Student: How can a nanobody grip a protein surface where acidic, basic and oily side chains sit close together? My target is a cupin from Streptacidiphilus, possibly one domain of a larger protein.

Target: MHELPLVAATQLQQARSSSHGRASRLLLHMNMLRTSLIALTKGSVLDEHEAPHAGTLQVLEGKIRLSAESGATLELAAGELAEVPQERHDLLAISDAVVLLTTVTGVSGPEF

Starting nanobody: QVQLVESGGGLVQAEGSLRLSCLVSGDYTDILAMGWYRQAPGKQREFVARINDEDRIDYADSVRGRFTISKDNSKKTLYLQMGSLQPEDTAVYYCRLEADGSYWGQGTQVTVSS

Predicted starting complex, target first:
């Protein structure tokens, strides 16, 4: 069990002291399912080159903007949840922000 | 409508220096951050440096201590002072503006010879 408000406060403090403006912590790793808490300082960008097979993004604190390579954008604030785009995308912190990212990885092949 | 034009790239020997400039023009609002990214041949684009609207500055570990980002708001220009250049710094350098949208320049080539 993880106390998300405590983890969020800790990771945000670490993001503020980081040269990249970002700090993340893997909270759950259940086979192909991963849940990470990611803190970003205002103006920081998390640039994803490949979309996961599936994923969700929940904002715990602050405000972020998701931008897909296609040009589509979506802004999320604390308490909001969205799917991760299935195309190349990035995540911009509009304010100091903390998000919970859950992804499914390692799924492959055309096999049923 | 928003345009970012990089300049100052070129060929330089190892241990040399270059100063990149990025002139920003057009209509945009709500500046959040400005920064530099680079892409070497056959590699993914990577973050180099960023300055946000509260003047917090972030650098990639590979350039910290050698590169300095700065801006001149009166000239609407972002700078990257690059020192102690090495062949692995060879790349196309891109300016990026995060505002009411995300905007990119066309890039300027930096080539560092050994």
């Amino acid at each position: 069990m993880h106390e998300l408000p405590l983890v969020a406060a800790t990771q945000l403090q670490q993001a503020r002291s980081s040269s990249h403006g970002r700090a993340s912590r893997l909270l759950l790793h259940m086979n192909m399912l991963r849940t990470s808490l990611i803190a970003l300082t205002k103006g920081s960008v998390l640039d994803e080159h490949e979309a996961p097979h599936a994923g969700t993004l929940q904002v715990l604190e602050g405000k972020i903007r998701l931008s897909a390579e296609s040009g589509a954008t979506l802004e999320l604030a604390a308490g909001e949840l969205a799917e991760v785009p299935q195309e190349r995308h990035d995540l911009l912190a509009i304010s100091d922000a903390v998000v919970l990212l859950t992804t499914v990885t390692g799924v492959s092949g055309p096999e049923f | 409508q928003v345009q970012l034009v990089e300049s100052g790239g070129g060929l330089v020997q190892a241990e040399g220096s270059l100063r990149l400039s990025c002139l920003v023009s057009g209509d945009y609002t709500d500046i959040l951050a400005m920064g530099w990214y680079r892409q070497a041949p056959g590699k993914q684009r990577e973050f180099v440096a960023r300055i946000n609207d509260e003047d917090r500055i972030d650098y990639a570990d590979s350039v910290r201590g050698r590169f300095t980002i700065s801006k001149d708001n009166s000239k609407k220009t972002l700078y990257l002072q690059m020192g102690s250049l090495q062949p692995e710094d060879t790349a196309v350098y891109y300016c990026r503006l995060e505002a009411d949208g995300s905007y990119w320049g066309q890039g300027t080539q930096v080539t560092v010879s050994s």

Tutor: It must suit each patch without offending its neighbours. All structures and binding outcomes here are computational estimates, and none has been measured. Numbering is sequential along each chain, with no antibody scheme. Edited residues are the binder's, and the partners they touch are the target's.

Student: The starting design has no reliable pose, so CDR1's Leu32 has no known partners. My colleague expects Leu32Phe to bind more poorly. Is that so?

Tutor: Yes, the prediction is weaker. The pose stays uncertain, leaving no contacts to explain why.

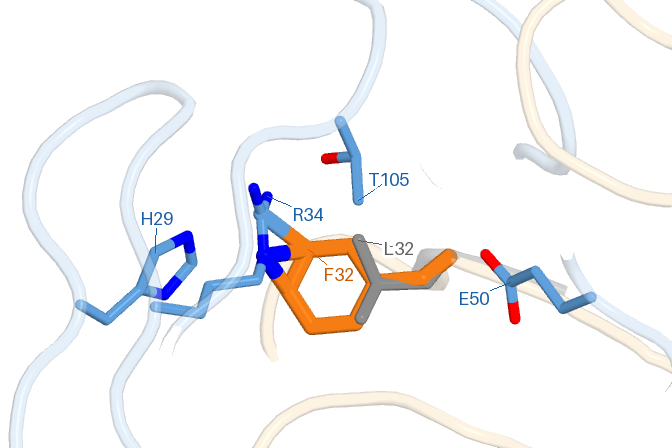
Leu32Phe near target His29, Arg34, Glu50 and Thr105, with the old binder overlaid on the new pose; old side chains are gray, new ones orange and target residues blue. Here and below, any dashes link polar atoms that lie close in one sampled model; a bond that most other predictions lack is treated as absent in the text.

Student: CDR2's Ile57 also lacks known partners. If the starting design acquires Ile57Thr, which way does binding move?

Tutor: Sharply upward, the model suggests. A credible pose appears, though Thr57 only grazes Ser19, too little to explain the gain. This becomes the working design.

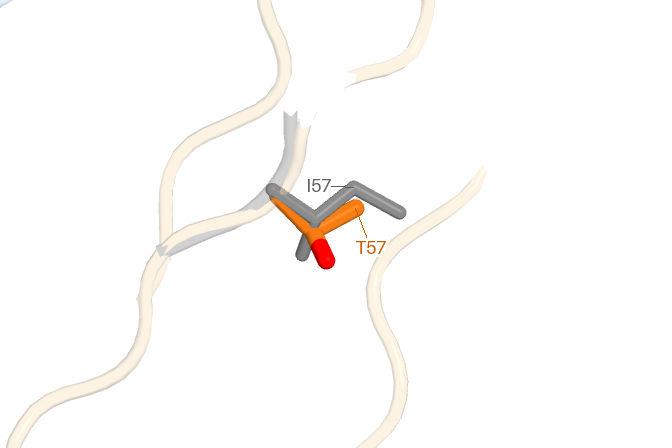
Ile57Thr, with the old binder overlaid on the new pose and no target residue close enough to draw.

Student: Leu32 now rests against Lys42, Leu92 and Ile94. CDR2's Asp58 packs and hydrogen-bonds with His20, forms a salt bridge with Arg22, and lies near Asp47. Does Leu32Phe with Asp58Glu bind more tightly?

Tutor: No, predicted binding is far weaker, and the pose becomes unreliable. Both side chains grow, so crowding is plausible, but neither can be singled out.

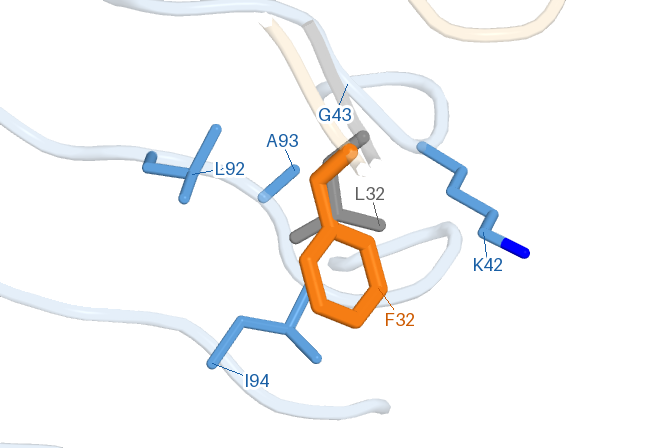
Leu32Phe beside target Lys42, Leu92 and Ile94.

Student: CDR3's Glu98 pairs with Arg65 and touches Leu92, close to Asp90. After Glu98Met, how well does it bind?

Tutor: Better than before, by prediction, so the edit stays. Met98 packs against Val45 and Leu92. Oily contact and relief from Asp90's repulsion probably outweigh losing both the salt bridge and binder Gly101's backbone hydrogen bond to Arg65.

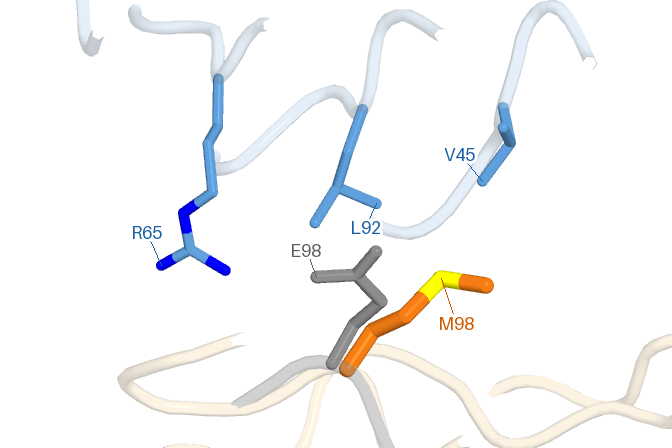
Glu98Met with target Val45, Arg65 and Leu92.

Student: CDR2's Arg50 touches Val45 and pairs with Asp47, near the like-charged Arg22. Asp58 holds His20 and Arg22. Estimate the effect of Arg50Phe with Asp58Glu.

Tutor: It likely impairs binding severely, and no dependable pose remains. Phenylalanine cannot make a salt bridge and glutamate's extra length may misplace its charge; either could matter.

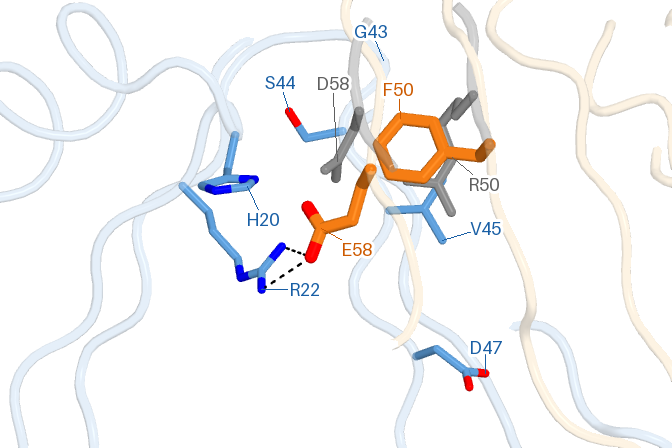
Arg50Phe and Asp58Glu near target His20, Arg22, Val45 and Asp47.

Student: CDR1's Ile31 has no steady partner, and CDR3's Ser102 just brushes Arg65. My colleague thinks Ile31Leu with Ser102Asp binds more poorly. Do you agree?

Tutor: No, it is predicted to bind more strongly, and both edits are kept. Asp102 hydrogen-bonds to Ser67, while Leu31 still has no steady contact. Binder Arg56 gains a bond to Ser18's backbone, and Met98 leaves Val45. An acid near Arg65 seems sensible, but the pair shares the credit.

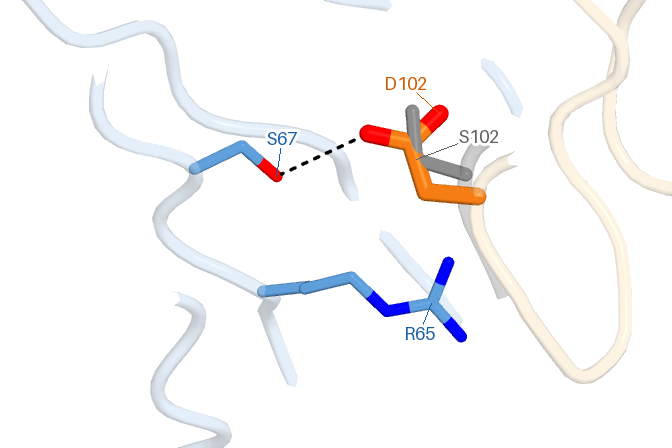
Ser102Asp beside target Arg65 and Ser67.

Student: Suppose the working design acquires Asp102Leu, replacing that partner of Ser67. Where does binding go?

Tutor: Steeply downward in the model. Leu102 lies against Arg65 and Met98 regains Val45, but the Ser67 bond disappears, as does binder Asp100's backbone bond to Arg65. Packing seems a poor substitute for these polar links.

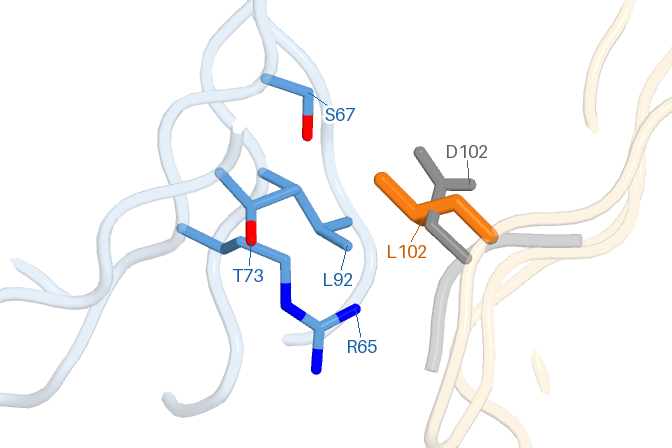
Asp102Leu among target Arg65, Ser67, Thr73 and Leu92.

Student: Arg50 meets Val45 and Asp47, and Asp102 meets Ser67. Does Arg50Tyr with Asp102Glu bind more tightly?

Tutor: No, computed binding is weaker. Tyr50 bonds to the His20 and Val45 backbones and packs against Ser44 and Val45, while Glu102 pairs with Arg65. The binder's framework also reaches Glu69, and its Asn52 reaches Gly43. These gains may not repay the links lost to Asp47 and Ser67.

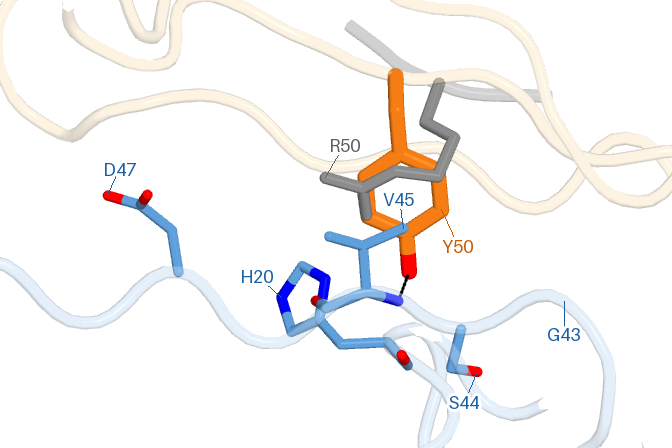
Arg50Tyr near target His20, Ser44, Val45 and Asp47.

Student: After Asp58Lys reverses the charge facing His20 and Arg22, how well does it bind?

Tutor: Less well, the model suggests. Lys58 pairs with Asp47, and binder Arg96 gains a bond to Ser67. But the His20 contacts vanish and a positive charge now faces Arg22, which probably explains the decline.

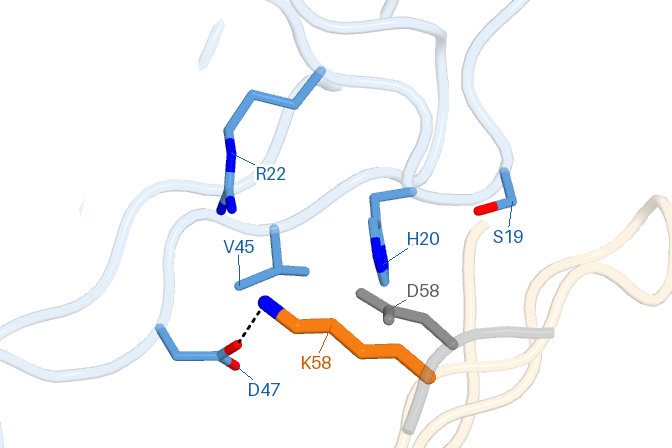
Asp58Lys near target His20, Arg22 and Asp47.

Student: Leu32 sits against Lys42, Leu92 and Ile94, and CDR2's Arg56 bonds to the Arg16 and Ser18 backbones. What is your estimate for Leu32Glu with Arg56Glu?

Tutor: A large predicted loss, with no trustworthy pose. One edit puts charge against oily residues and the other removes hydrogen-bond donors; either might be responsible.

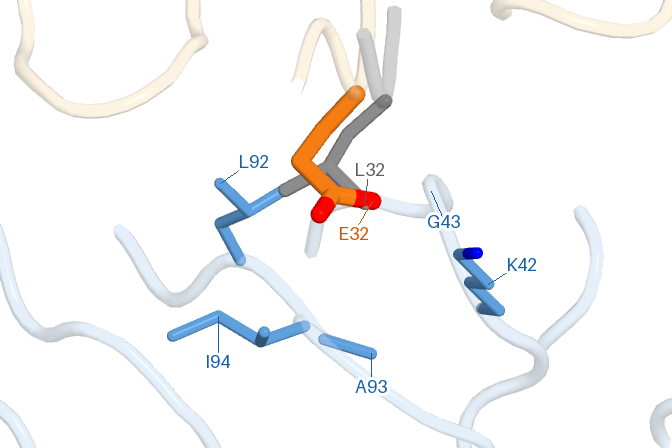
Leu32Glu beside target Lys42, Leu92 and Ile94.

Student: Asp58 engages His20 and Arg22, while CDR3's Asp100 bonds to Arg65 through its backbone. Is my colleague justified in expecting poorer binding from Asp58Asn with Asp100Tyr?

Tutor: Yes, much poorer by prediction. Asn58 touches His20 and bonds to Ser19's backbone, and Tyr100 keeps the backbone bond. The Arg22 salt bridge goes, along with Asp102's bond to Ser67. Removing two acids near target arginines may be the cost.

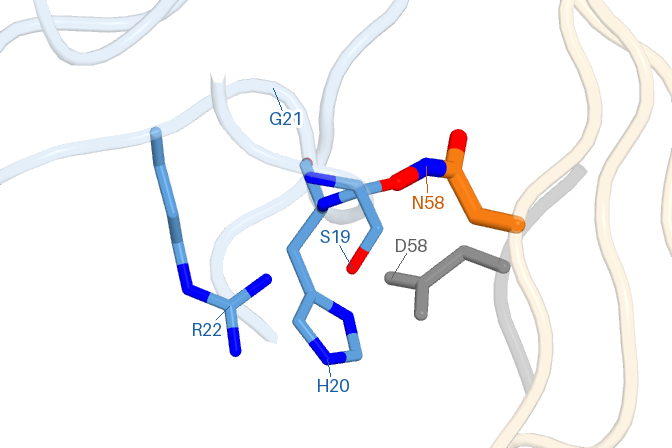
Asp58Asn near target Ser19, His20 and Arg22.

Student: In CDR2, Asn52 skims Lys42 and Glu54 has no steady partner. If we add Asn52Thr and Glu54Asp, which way does binding move?

Tutor: Upward, in the prediction, and both join the working design. Thr52 packs against Gly43, while Asp54 remains without a steady partner. Binder Arg56 trades Arg16 and Ser18 for hydrogen bonds to Thr41 and Lys42's backbone. The loop may fit more snugly, though neither edit is tested alone.

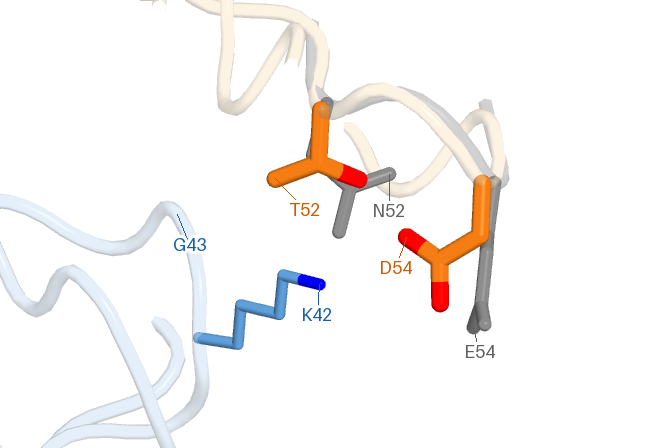
Asn52Thr and Glu54Asp near target Lys42 and Gly43.

Student: Asp58 still holds His20 and Arg22, and Asp100's backbone holds Arg65. Does Asp58Tyr with Asp100Trp bind more tightly?

Tutor: No, modelled binding is far weaker. Tyr58 lies against Ser19, His20 and Gly21, and Trp100 keeps the backbone bond. The rings apparently cannot make up for the lost charges and the His20 hydrogen bond.

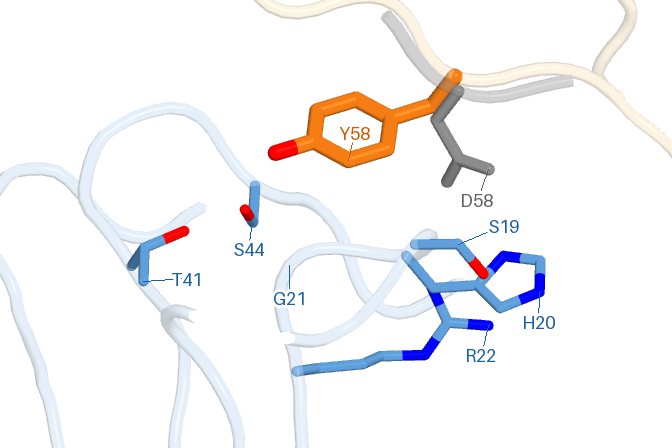
Asp58Tyr near target Ser19, His20, Gly21 and Arg22.

Student: How well does it bind after Asp102Trp replaces the acid bonded to Ser67?

Tutor: Far less well, the model says. Trp102 covers Arg65, Ser67, Asp90 and Leu92, and binder Tyr37 gains a bond to Asp47. Yet, as with leucine, both the Ser67 bond and Asp100's backbone bond are lost. They seem to matter more than coverage.

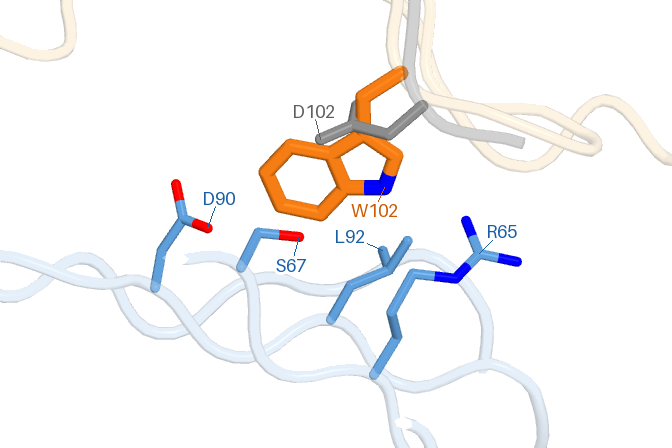
Asp102Trp with target Arg65, Ser67, Asp90 and Leu92.

Student: Leu32 touches Lys42, Leu92 and Ile94, and Asp58 touches His20 and Arg22. Does Leu32Phe with Asp58Asn improve, impair or maintain binding?

Tutor: It likely impairs it. Phe32 keeps the same partners, Asn58 bonds to His20 and Ser19's backbone, and Met98 regains Val45. The missing Arg22 salt bridge is a plausible cause, though the larger ring may contribute.

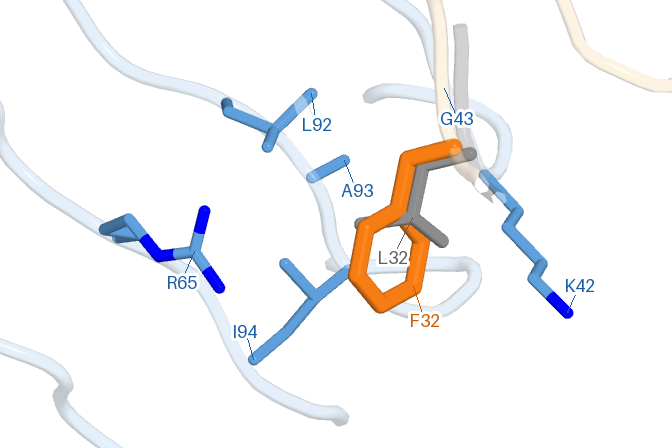
Leu32Phe near target Lys42, Leu92 and Ile94.

Student: CDR3's Arg96 forms a salt bridge with Asp90. My colleague expects Arg96Phe to bind more poorly. Your opinion?

Tutor: The prediction agrees, by a wide margin. Phe96 finds no steady partner and the binder adopts a different pose, suggesting that the salt bridge helps set its orientation.

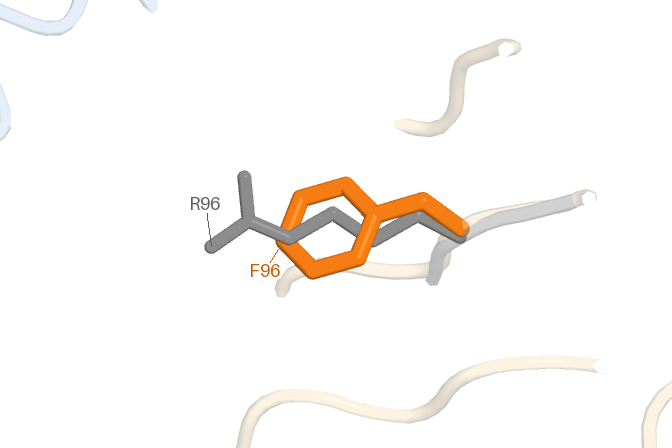
Arg96Phe, with the old binder overlaid on the new pose and no target residue close enough to draw.

Student: CDR1's Asp30 has no steady partner, and Met98 touches Leu92. Where would Asp30Asn with Met98Tyr take binding?

Tutor: Probably nowhere; the prediction is about flat, so the working design stands. Asn30 makes no steady contact, and Tyr98 packs against Val45 and Leu92. Binder Tyr37 and Arg56 gain bonds to Asp47 and Ser44 respectively. Position 98 seems to tolerate either uncharged side chain.

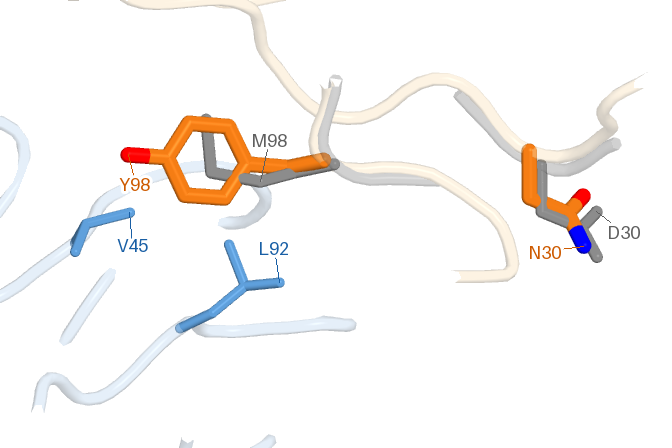
Met98Tyr and Asp30Asn, with target Val45 and Leu92.

Student: Which design comes out best, and what does this target want?

Tutor: The one carrying Ile31Leu, Asn52Thr, Glu54Asp, Ile57Thr, Glu98Met and Ser102Asp. It has a confidently modelled interface and far better predicted binding than the start.

Its sequence: QVQLVESGGGLVQAEGSLRLSCLVSGDYTDLLAMGWYRQAPGKQREFVARITDDDRTDYADSVRGRFTISKDNSKKTLYLQMGSLQPEDTAVYYCRLMADGDYWGQGTQVTVSS

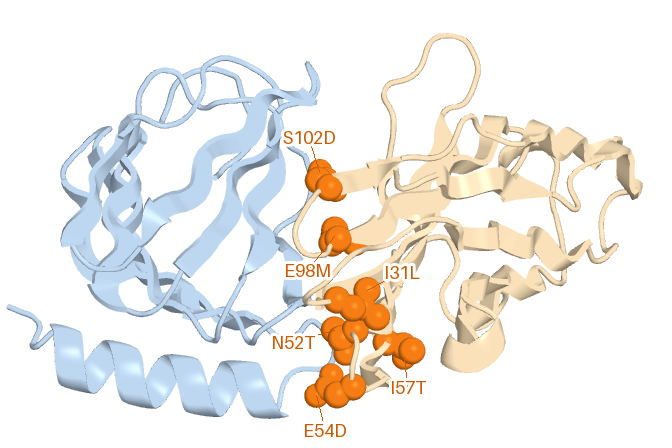
The final complex, with the target pale blue, the binder pale orange and side chains that differ from the start as orange spheres.

Tutor: The predictions favor well-placed charges around modest oily contacts. On the binder, keep Asp58 for target His20 and Arg22, Arg96 for Asp90, and Asp102 for Ser67. Arg50 facing Asp47 and Arg56 facing Thr41 and Lys42 also look useful, though neither is edited alone.

Leucine at 32 suits target Leu92 and Ile94, and an uncharged packing residue at 98 suits Leu92. Threonine is favored at 57, for unclear reasons, and fits against Gly43 at 52. The binder's backbone at 99 and 100 holds Arg65, while its framework Gln44 and Arg45 reach target Glu50, Glu48 and Arg88.

Avoid removing or reversing the charge at 58, putting an acid back at 98, or replacing Arg96 or Asp102 with oily bulk. In these models, extra packing does not repay the loss of those polar anchors.